# Redesigning a minibinder against a Planctomycetaceae HAD family phosphatase

The target is a HAD family phosphatase from a Planctomycetaceae bacterium.

Target sequence: MSRPVRQSSFGGQTENQRGKQLKRTQPMNQTPEFIFFDLGKVLLEYDFSIAEKRLNALTGLDGKAVMDATLAQATPICEAIETDRMSSRELYLWVIENFGMTLAQEEFEAAHRDIFSPMTDSWEMIKDLKAAGIRMGILSNICRVHWDFCVSRFPELFQYFDVPLSSVELKARKPGREVYLRAAERAGTDPSKILFFDDRPENIEGAKNAGFDAVLFTDARDARSALQTRGLLRS

Starting binder: MSRSERARRAAREIYEELSRMGISSDEEANEIFEEYFEKSGNLFFAYAVWLLAFALMRGDRRLVENAVRHVERVLRER

Structure prediction before any mutation:
Amino acid sequence: MSRPVRQSSFGGQTENQRGKQLKRTQPMNQTPEFIFFDLGKVLLEYDFSIAEKRLNALTGLDGKAVMDATLAQATPICEAIETDRMSSRELYLWVIENFGMTLAQEEFEAAHRDIFSPMTDSWEMIKDLKAAGIRMGILSNICRVHWDFCVSRFPELFQYFDVPLSSVELKARKPGREVYLRAAERAGTDPSKILFFDDRPENIEGAKNAGFDAVLFTDARDARSALQTRGLLRS
Amino acid sequence: MSRSERARRAAREIYEELSRMGISSDEEANEIFEEYFEKSGNLFFAYAVWLLAFALMRGDRRLVENAVRHVERVLRER
């Protein structure tokens, strides 16, 4: 009988396996055939304090407590909503019961979904990759309400992606092995030929364990360097 | 003992046990979810107990009170 995947904020173990190598350069892989990007903190900024303030204003409730329990932190509720184990309606009913909210479901969802904004340097990088003929996808841990909002709000970003995927659609989330294998299947691409960018170290380790080449995202400049090293963009 | 009385007692016992544990981190609270889900096989019961652990860890008295009532309701409806 399987258990829910336990998530920790930082739990990635890194160990110098042999202790004999001081050189830490990542091996140069063959040119990848497909690139997956994380959405949040890679392509879109987001700020849950916006949702918190809206909920405070609309309800008189502690919007931070609501967001911290549900969407803003790696909690069991967050994991459930991001894997479709809990529906948007079930989350809403759970919140109104446990926090005493009086908002309608649409009012609750409207308060927390519009918290995203463009990361323009990343979008320029995506345009350059598209112009270079590189196939790309998104692989995001995200709830359905936020995903649908982002797709609707930012069509000018999403148009560049051949395979935009959410954890709720895949019913699995990073850093679990299954989400990466399902993403590779949807890309029609062997994991060993996929390059993955994400801002969270644990998601990078999960991708590597599933056979992806993976690079920790810090900003678009560093990401461009990693792409150039791999022959995907010109120097 | 009535179903309501059993649920109230069980919810109070859970509250007292979690309070004695001195839950001090998100990781510890999340472990409470895992334990109760494993024991019960019931997701919504485990969420209710987790919220109580979360509220205790943060020292939010109002949320603790609400979470105890919610645990009791879930137990009563099982």

Every structure and binding outcome described here was computed, not measured.

1. With W50→Y in place, the binder was predicted to fall far short of the running best, at this point the starting design. The tryptophan, in binder helix 3, had lain against target A69, T75, P76, I77 and W94, whereas the mutant could not be placed reliably. In this setting, the smaller ring may have left that largely nonpolar patch underfilled.

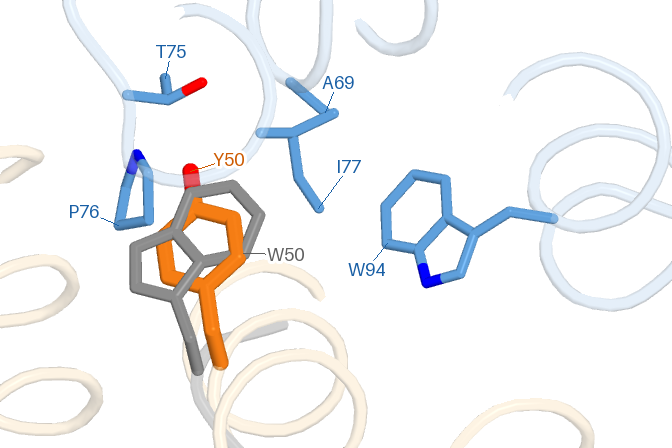
W50→Y near target A69, T75, P76, I77 and W94, with the old side chain gray, the new one orange and target residues blue. Only one of the repeated predictions is pictured each time, with dashes for its possible hydrogen bonds; the description keeps to bonds found in a majority of the models.

2. Here E34→L, in helix 2, lowered predicted binding. The glutamate had only grazed target P4, V5 and R6, and leucine found no consistent partner. Such faint contacts do little to explain the drop.

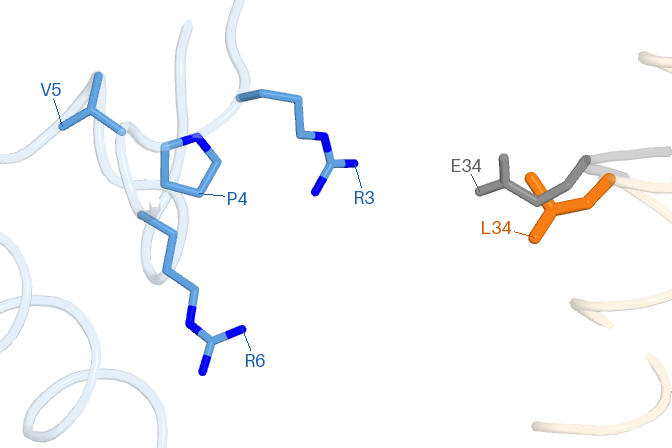
E34→L beside target R3, P4, V5 and R6.

3. Once L51→V was made in helix 3, the modelled interaction was severely undermined. Leucine had rested against target W94 and N98, while the valine mutant had no dependable binding mode. Valine is shorter and less comfortable in a helix, and either could have mattered.

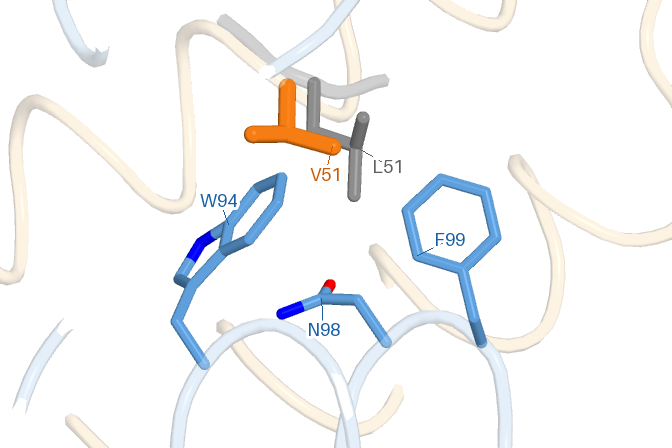
L51→V with target W94, N98 and F99.

4. With N30→Y/F44→M in place, the binder was predicted to outbind the running best. In helix 2, N30 had touched target P76 and hydrogen-bonded to the backbone of A74. Tyrosine instead spread across target T75, P76 and E79 and hydrogen-bonded to E79. In helix 3, F44 had just brushed target M86, and methionine made no lasting contact. The tyrosine looked the likelier contributor, though it was not tested alone. Both substitutions were carried forward.

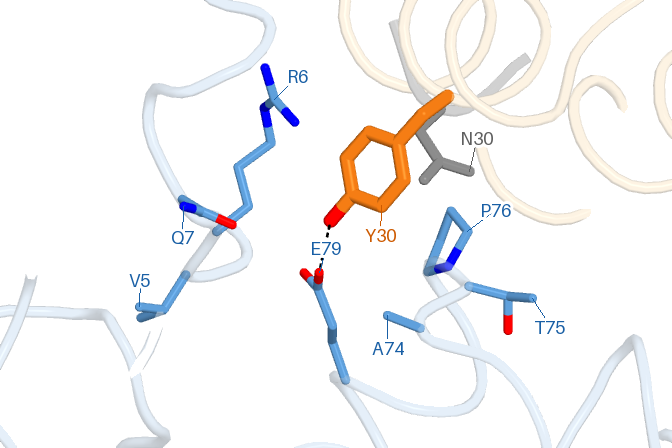
N30→Y near target A74, T75, P76 and E79.

5. Here R58→G sharply lowered predicted binding. The helix 3 arginine had leaned on target A65 and formed a salt bridge with D68, but with glycine no credible complex emerged. Besides removing the side chain, glycine loosens helices, so the lost charge need not have been the cause.

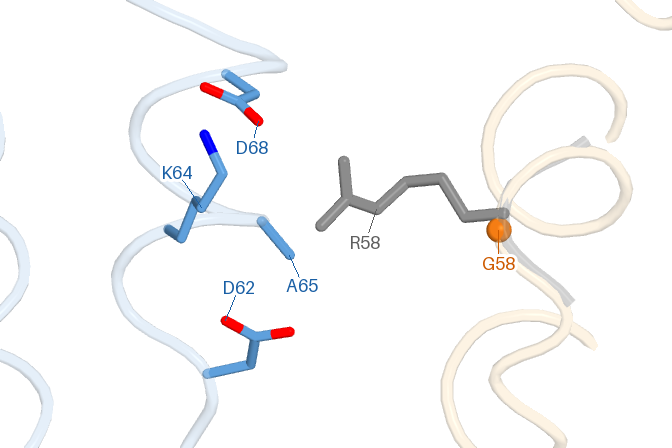
R58→G laid onto the earlier design's pose, near target D62, A65 and D68.

6. Once Y30→N/R58→Y was made, the computed interaction was weakened. Asparagine returned to target A74 and P76, giving up T75 and E79. Y58 stayed against target A65 and hydrogen-bonded to its backbone, but could not replace the salt bridge to D68. Either loss could have been responsible.

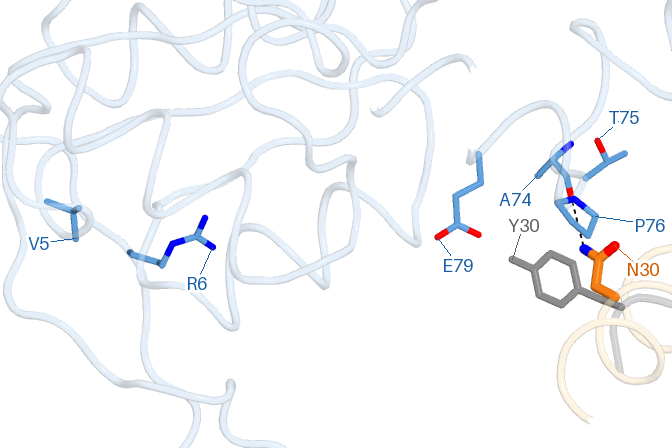
Y30→N near target A74, T75, P76 and E79.

7. With L51→D/R73→H in place, the binder was predicted to underperform the running best by a wide margin, and its position on the target became uncertain. L51 had sat against target W94, N98 and F99, while R73, in helix 4, had formed a salt bridge with target E97. Burying a carboxylate among aromatic rings is usually costly, although losing the salt bridge may also have hurt.

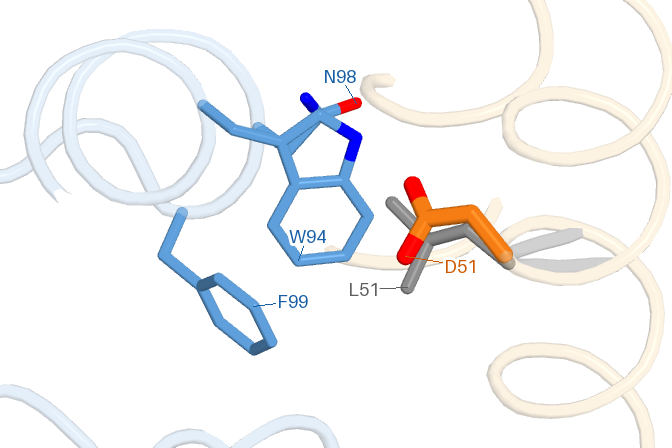
L51→D laid onto the earlier design's pose, with target W94, N98 and F99.

8. Here H70→K, in helix 4, raised predicted binding. Histidine had hydrogen-bonded to target E97 and touched N98, whereas lysine lay along E97 and formed a salt bridge with it. A dependable positive charge plausibly suited that acidic neighbor in this pose. The mutant became the running best.

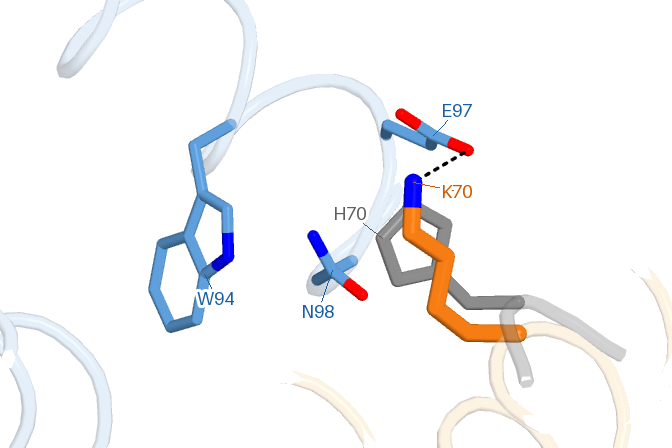
H70→K with target W94, E97 and N98.

9. Once Y47→L/W50→Y was made in helix 3, the modelled interaction was greatly strengthened. Both positions kept their contacts with target P76 and I77. L47 traded target M86 for W94, while Y50 retained T75 and released A69 and W94.

The binder also shifted, bringing its M44 and A48 against target W94 and its L43 against target R85. Binder D60 no longer sat close to the like-charged target D62. W50→Y had fared very poorly alone in the starting design, so its effect evidently depended on context. Perhaps shrinking both neighbors let the helix settle differently, though Y47→L was never tried alone. Both were carried forward.

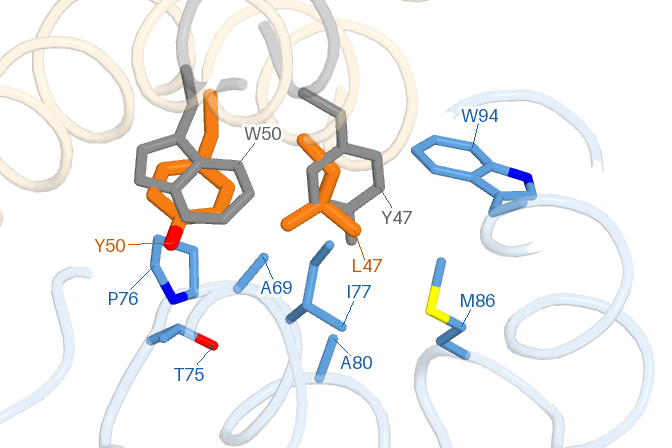
Y47→L/W50→Y among target A69, T75, P76, I77, M86 and W94.

10. With E31→R/L51→P in place, the binder was predicted to trail far behind the running best, and no trustworthy pose was found. E31, in helix 2, had only skimmed target R6, but L51 had nestled against target I77, W94 and N98. A helix-breaking proline at so central a position was the main suspect, although the new arginine could also have repelled R6.

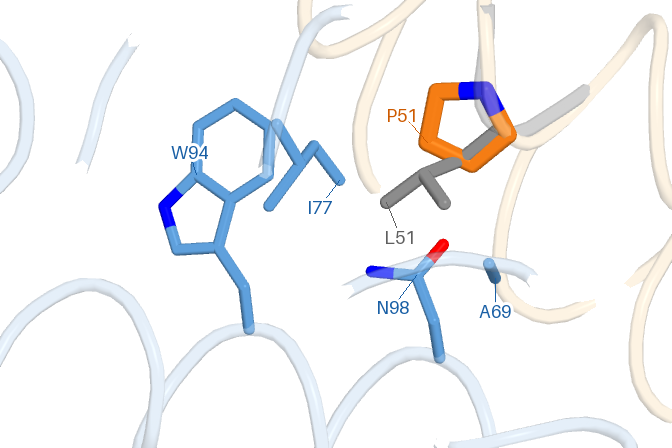
L51→P laid onto the earlier design's pose, near target I77, W94 and N98.

11. Here E34→L/K70→H kept predicted binding about steady. By now E34 had a salt bridge with target R6 and touched S9, and leucine exchanged these for contact with S8. Histidine kept lysine's contacts with target W94, E97 and N98, replacing the E97 salt bridge with a hydrogen bond to N98. Binder R73 also came to rest against E97, perhaps compensating. The earlier preferences at 34 and 70 did not show in this pairing, and the running best stayed.

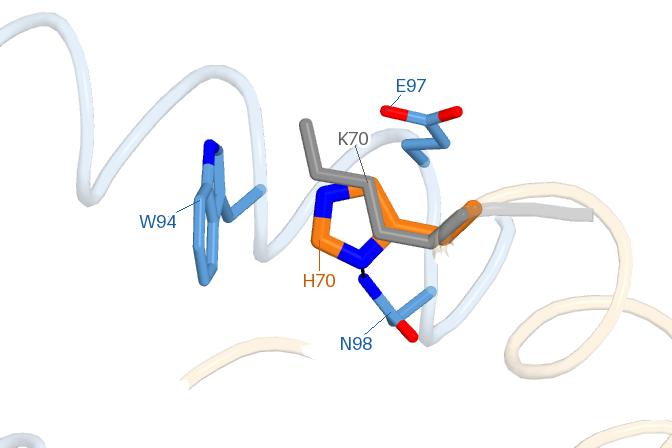
K70→H with target W94, E97 and N98.

12. Once F37→Y/K70→H was made, the computed interaction was preserved at roughly the running best's level. In helix 2, tyrosine met target F10 as phenylalanine had. H70 again hydrogen-bonded to target N98, with binder R73 against E97, reinforcing the impression that lysine was replaceable in the shifted pose. Neither substitution was kept.

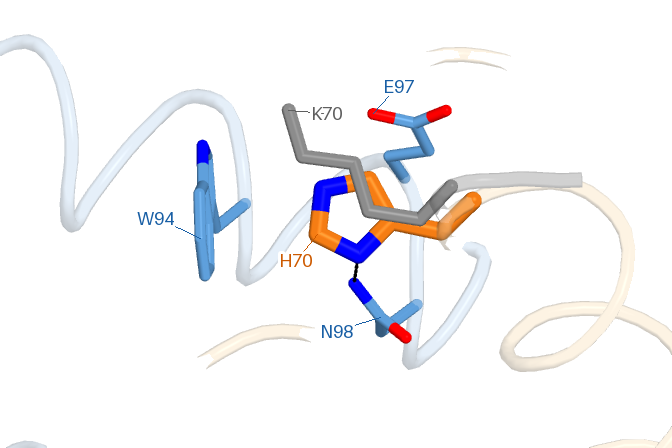
K70→H in the F37→Y mutant, with target W94, E97 and N98.

13. With F37→L/R58→H in place, the binder was predicted to roughly match the running best, which it did not replace. F37's contact with target F10 disappeared, as did R58's contact with target A65 and its salt bridges to D62 and D68. Neither replacement found a regular partner. These contacts thus seemed dispensable here, hinting that glycine's earlier cost came partly from its effect on the helix.

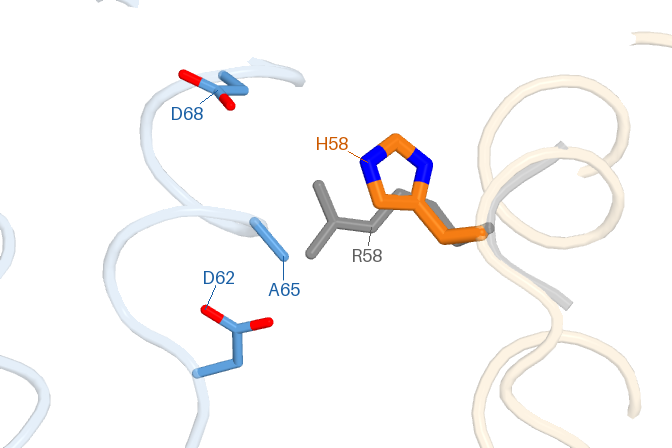
R58→H near target D62, A65 and D68.

14. Here Y30→F/M44→R lowered predicted binding steeply. Phenylalanine stayed against target T75, P76 and E79 and exchanged R6 for A74, but lacked the hydroxyl to hydrogen-bond with E79. Arginine lost methionine's contact with target W94.

The binder moved, pulling its L43 off target R85 and its L47 off P76 and W94. New contacts from binder D26, Y50 and L51 to target Q73, the A69 backbone and F99, respectively, apparently did not compensate. The missing hydroxyl, the new charge or both could have disturbed the fit.

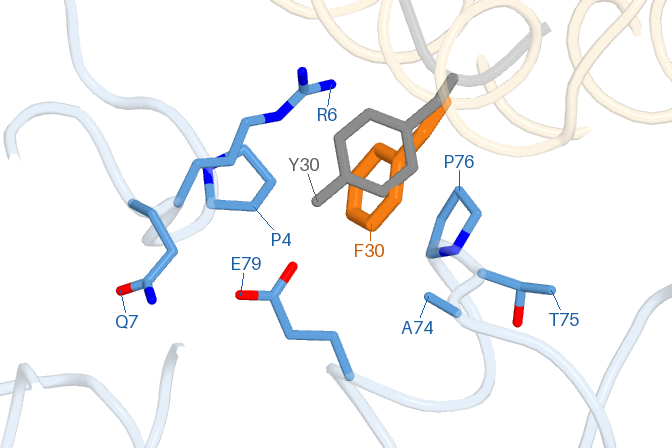
Y30→F near target R6, A74, T75, P76 and E79.

15. Once L47→M/Y50→R was made, the modelled interaction was badly undermined, leaving no convincing bound arrangement. The original pair had covered target T75, P76, I77 and W94. Methionine is a fairly conservative replacement, so putting a charged arginine on this greasy surface seemed the likelier problem, though the two were not separated.

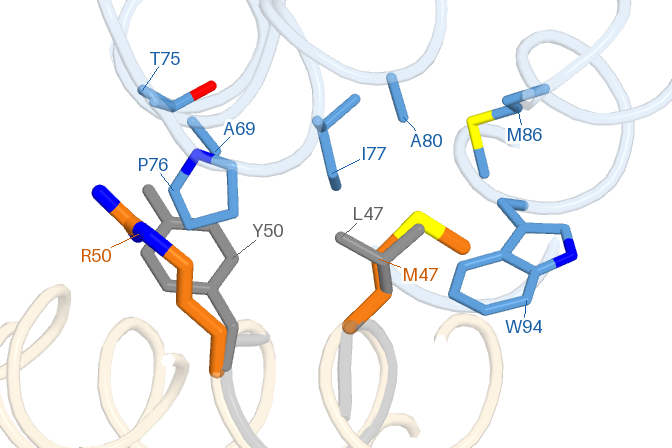
L47→M/Y50→R laid onto the earlier design's pose, near target T75, P76, I77 and W94.

16. With F33→N/F37→M in place, the binder was predicted to stay about level with the running best. Both helix 2 positions lost contact with target F10, although N33 still touched P76 and binder Y50 gained a hydrogen bond to the target's A69 backbone. Aromatic contact with F10 again looked optional. The running best was unchanged.

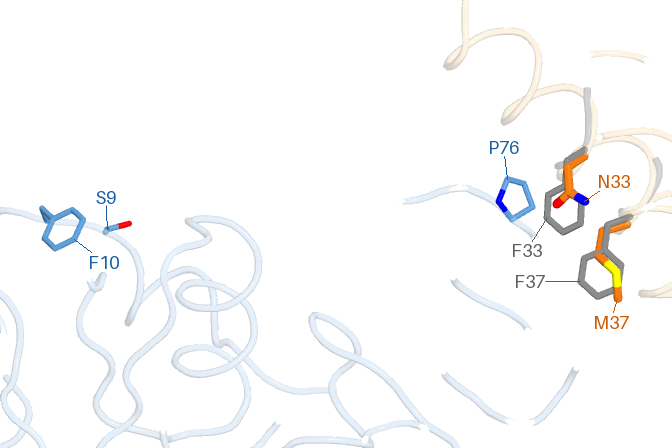
F33→N/F37→M near target S9, F10 and P76.

17. Here E34→W/L43→M greatly lowered predicted binding, and the mutant could not be docked with any certainty. E34 had engaged target R6 and S9, while L43 had lain against target F10 and R85. Since leucine at 34 had been tolerated in mutant 11, tryptophan's bulk or the change at 43 was a more plausible cause than the lost salt bridge alone.

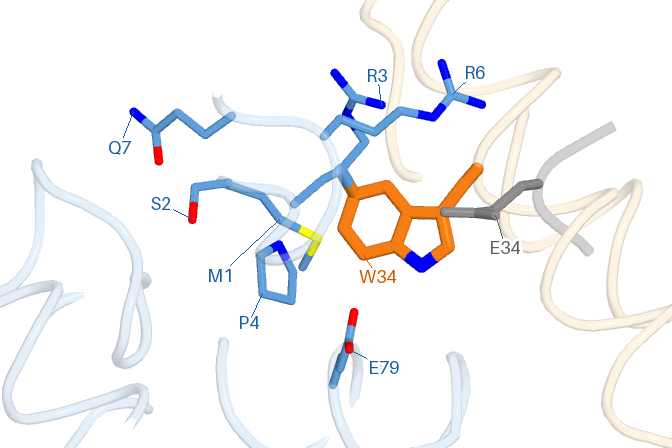
E34→W near target R3, P4, R6 and Q7.

The best design overall was mutant 9, carrying N30→Y/F44→M/Y47→L/W50→Y/H70→K. Its interface was modelled with confidence, and it was predicted to bind far better than the starting design.

Final binder: MSRSERARRAAREIYEELSRMGISSDEEAYEIFEEYFEKSGNLMFALAVYLLAFALMRGDRRLVENAVRKVERVLRER

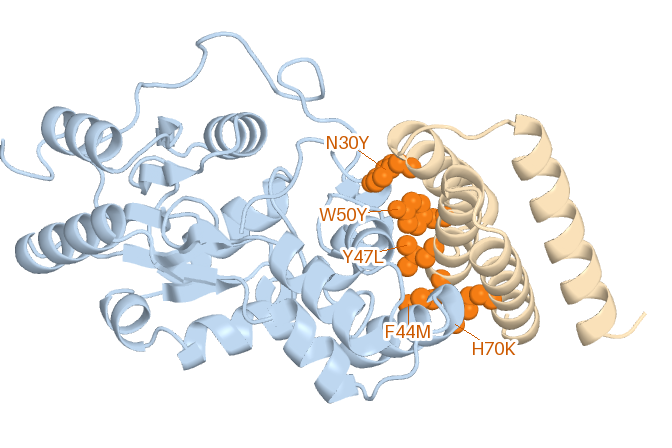
The whole final complex, with the target pale blue, the binder pale orange and side chains that differ from the start as orange spheres.

The predictions favored a closely fitted, uncharged helix 3 face over target P76, I77 and W94. That meant leucine at binder 51 and L47 together with Y50, supported by nonpolar L43, M44 and A48. Binder F54 and L63 also met target F99 but were never varied. Around this core, the models favored tyrosine at 30, with its ring against target P76 and its hydroxyl reaching E79. Near target E97 and N98, lysine or histidine served at 70 in the final pose, alongside R73.

The rim was more forgiving, since the aromatics at 33 and 37 and the salt bridges from 34 and 58 could be lost in some pairings with little predicted change. The predictions argued against valine at 51, glycine at 58 and tyrosine at 50 in the otherwise unchanged starting design. On the less direct evidence of paired substitutions, they also disfavored proline at 51, charges at 44, 50 or 51, and tryptophan at 34.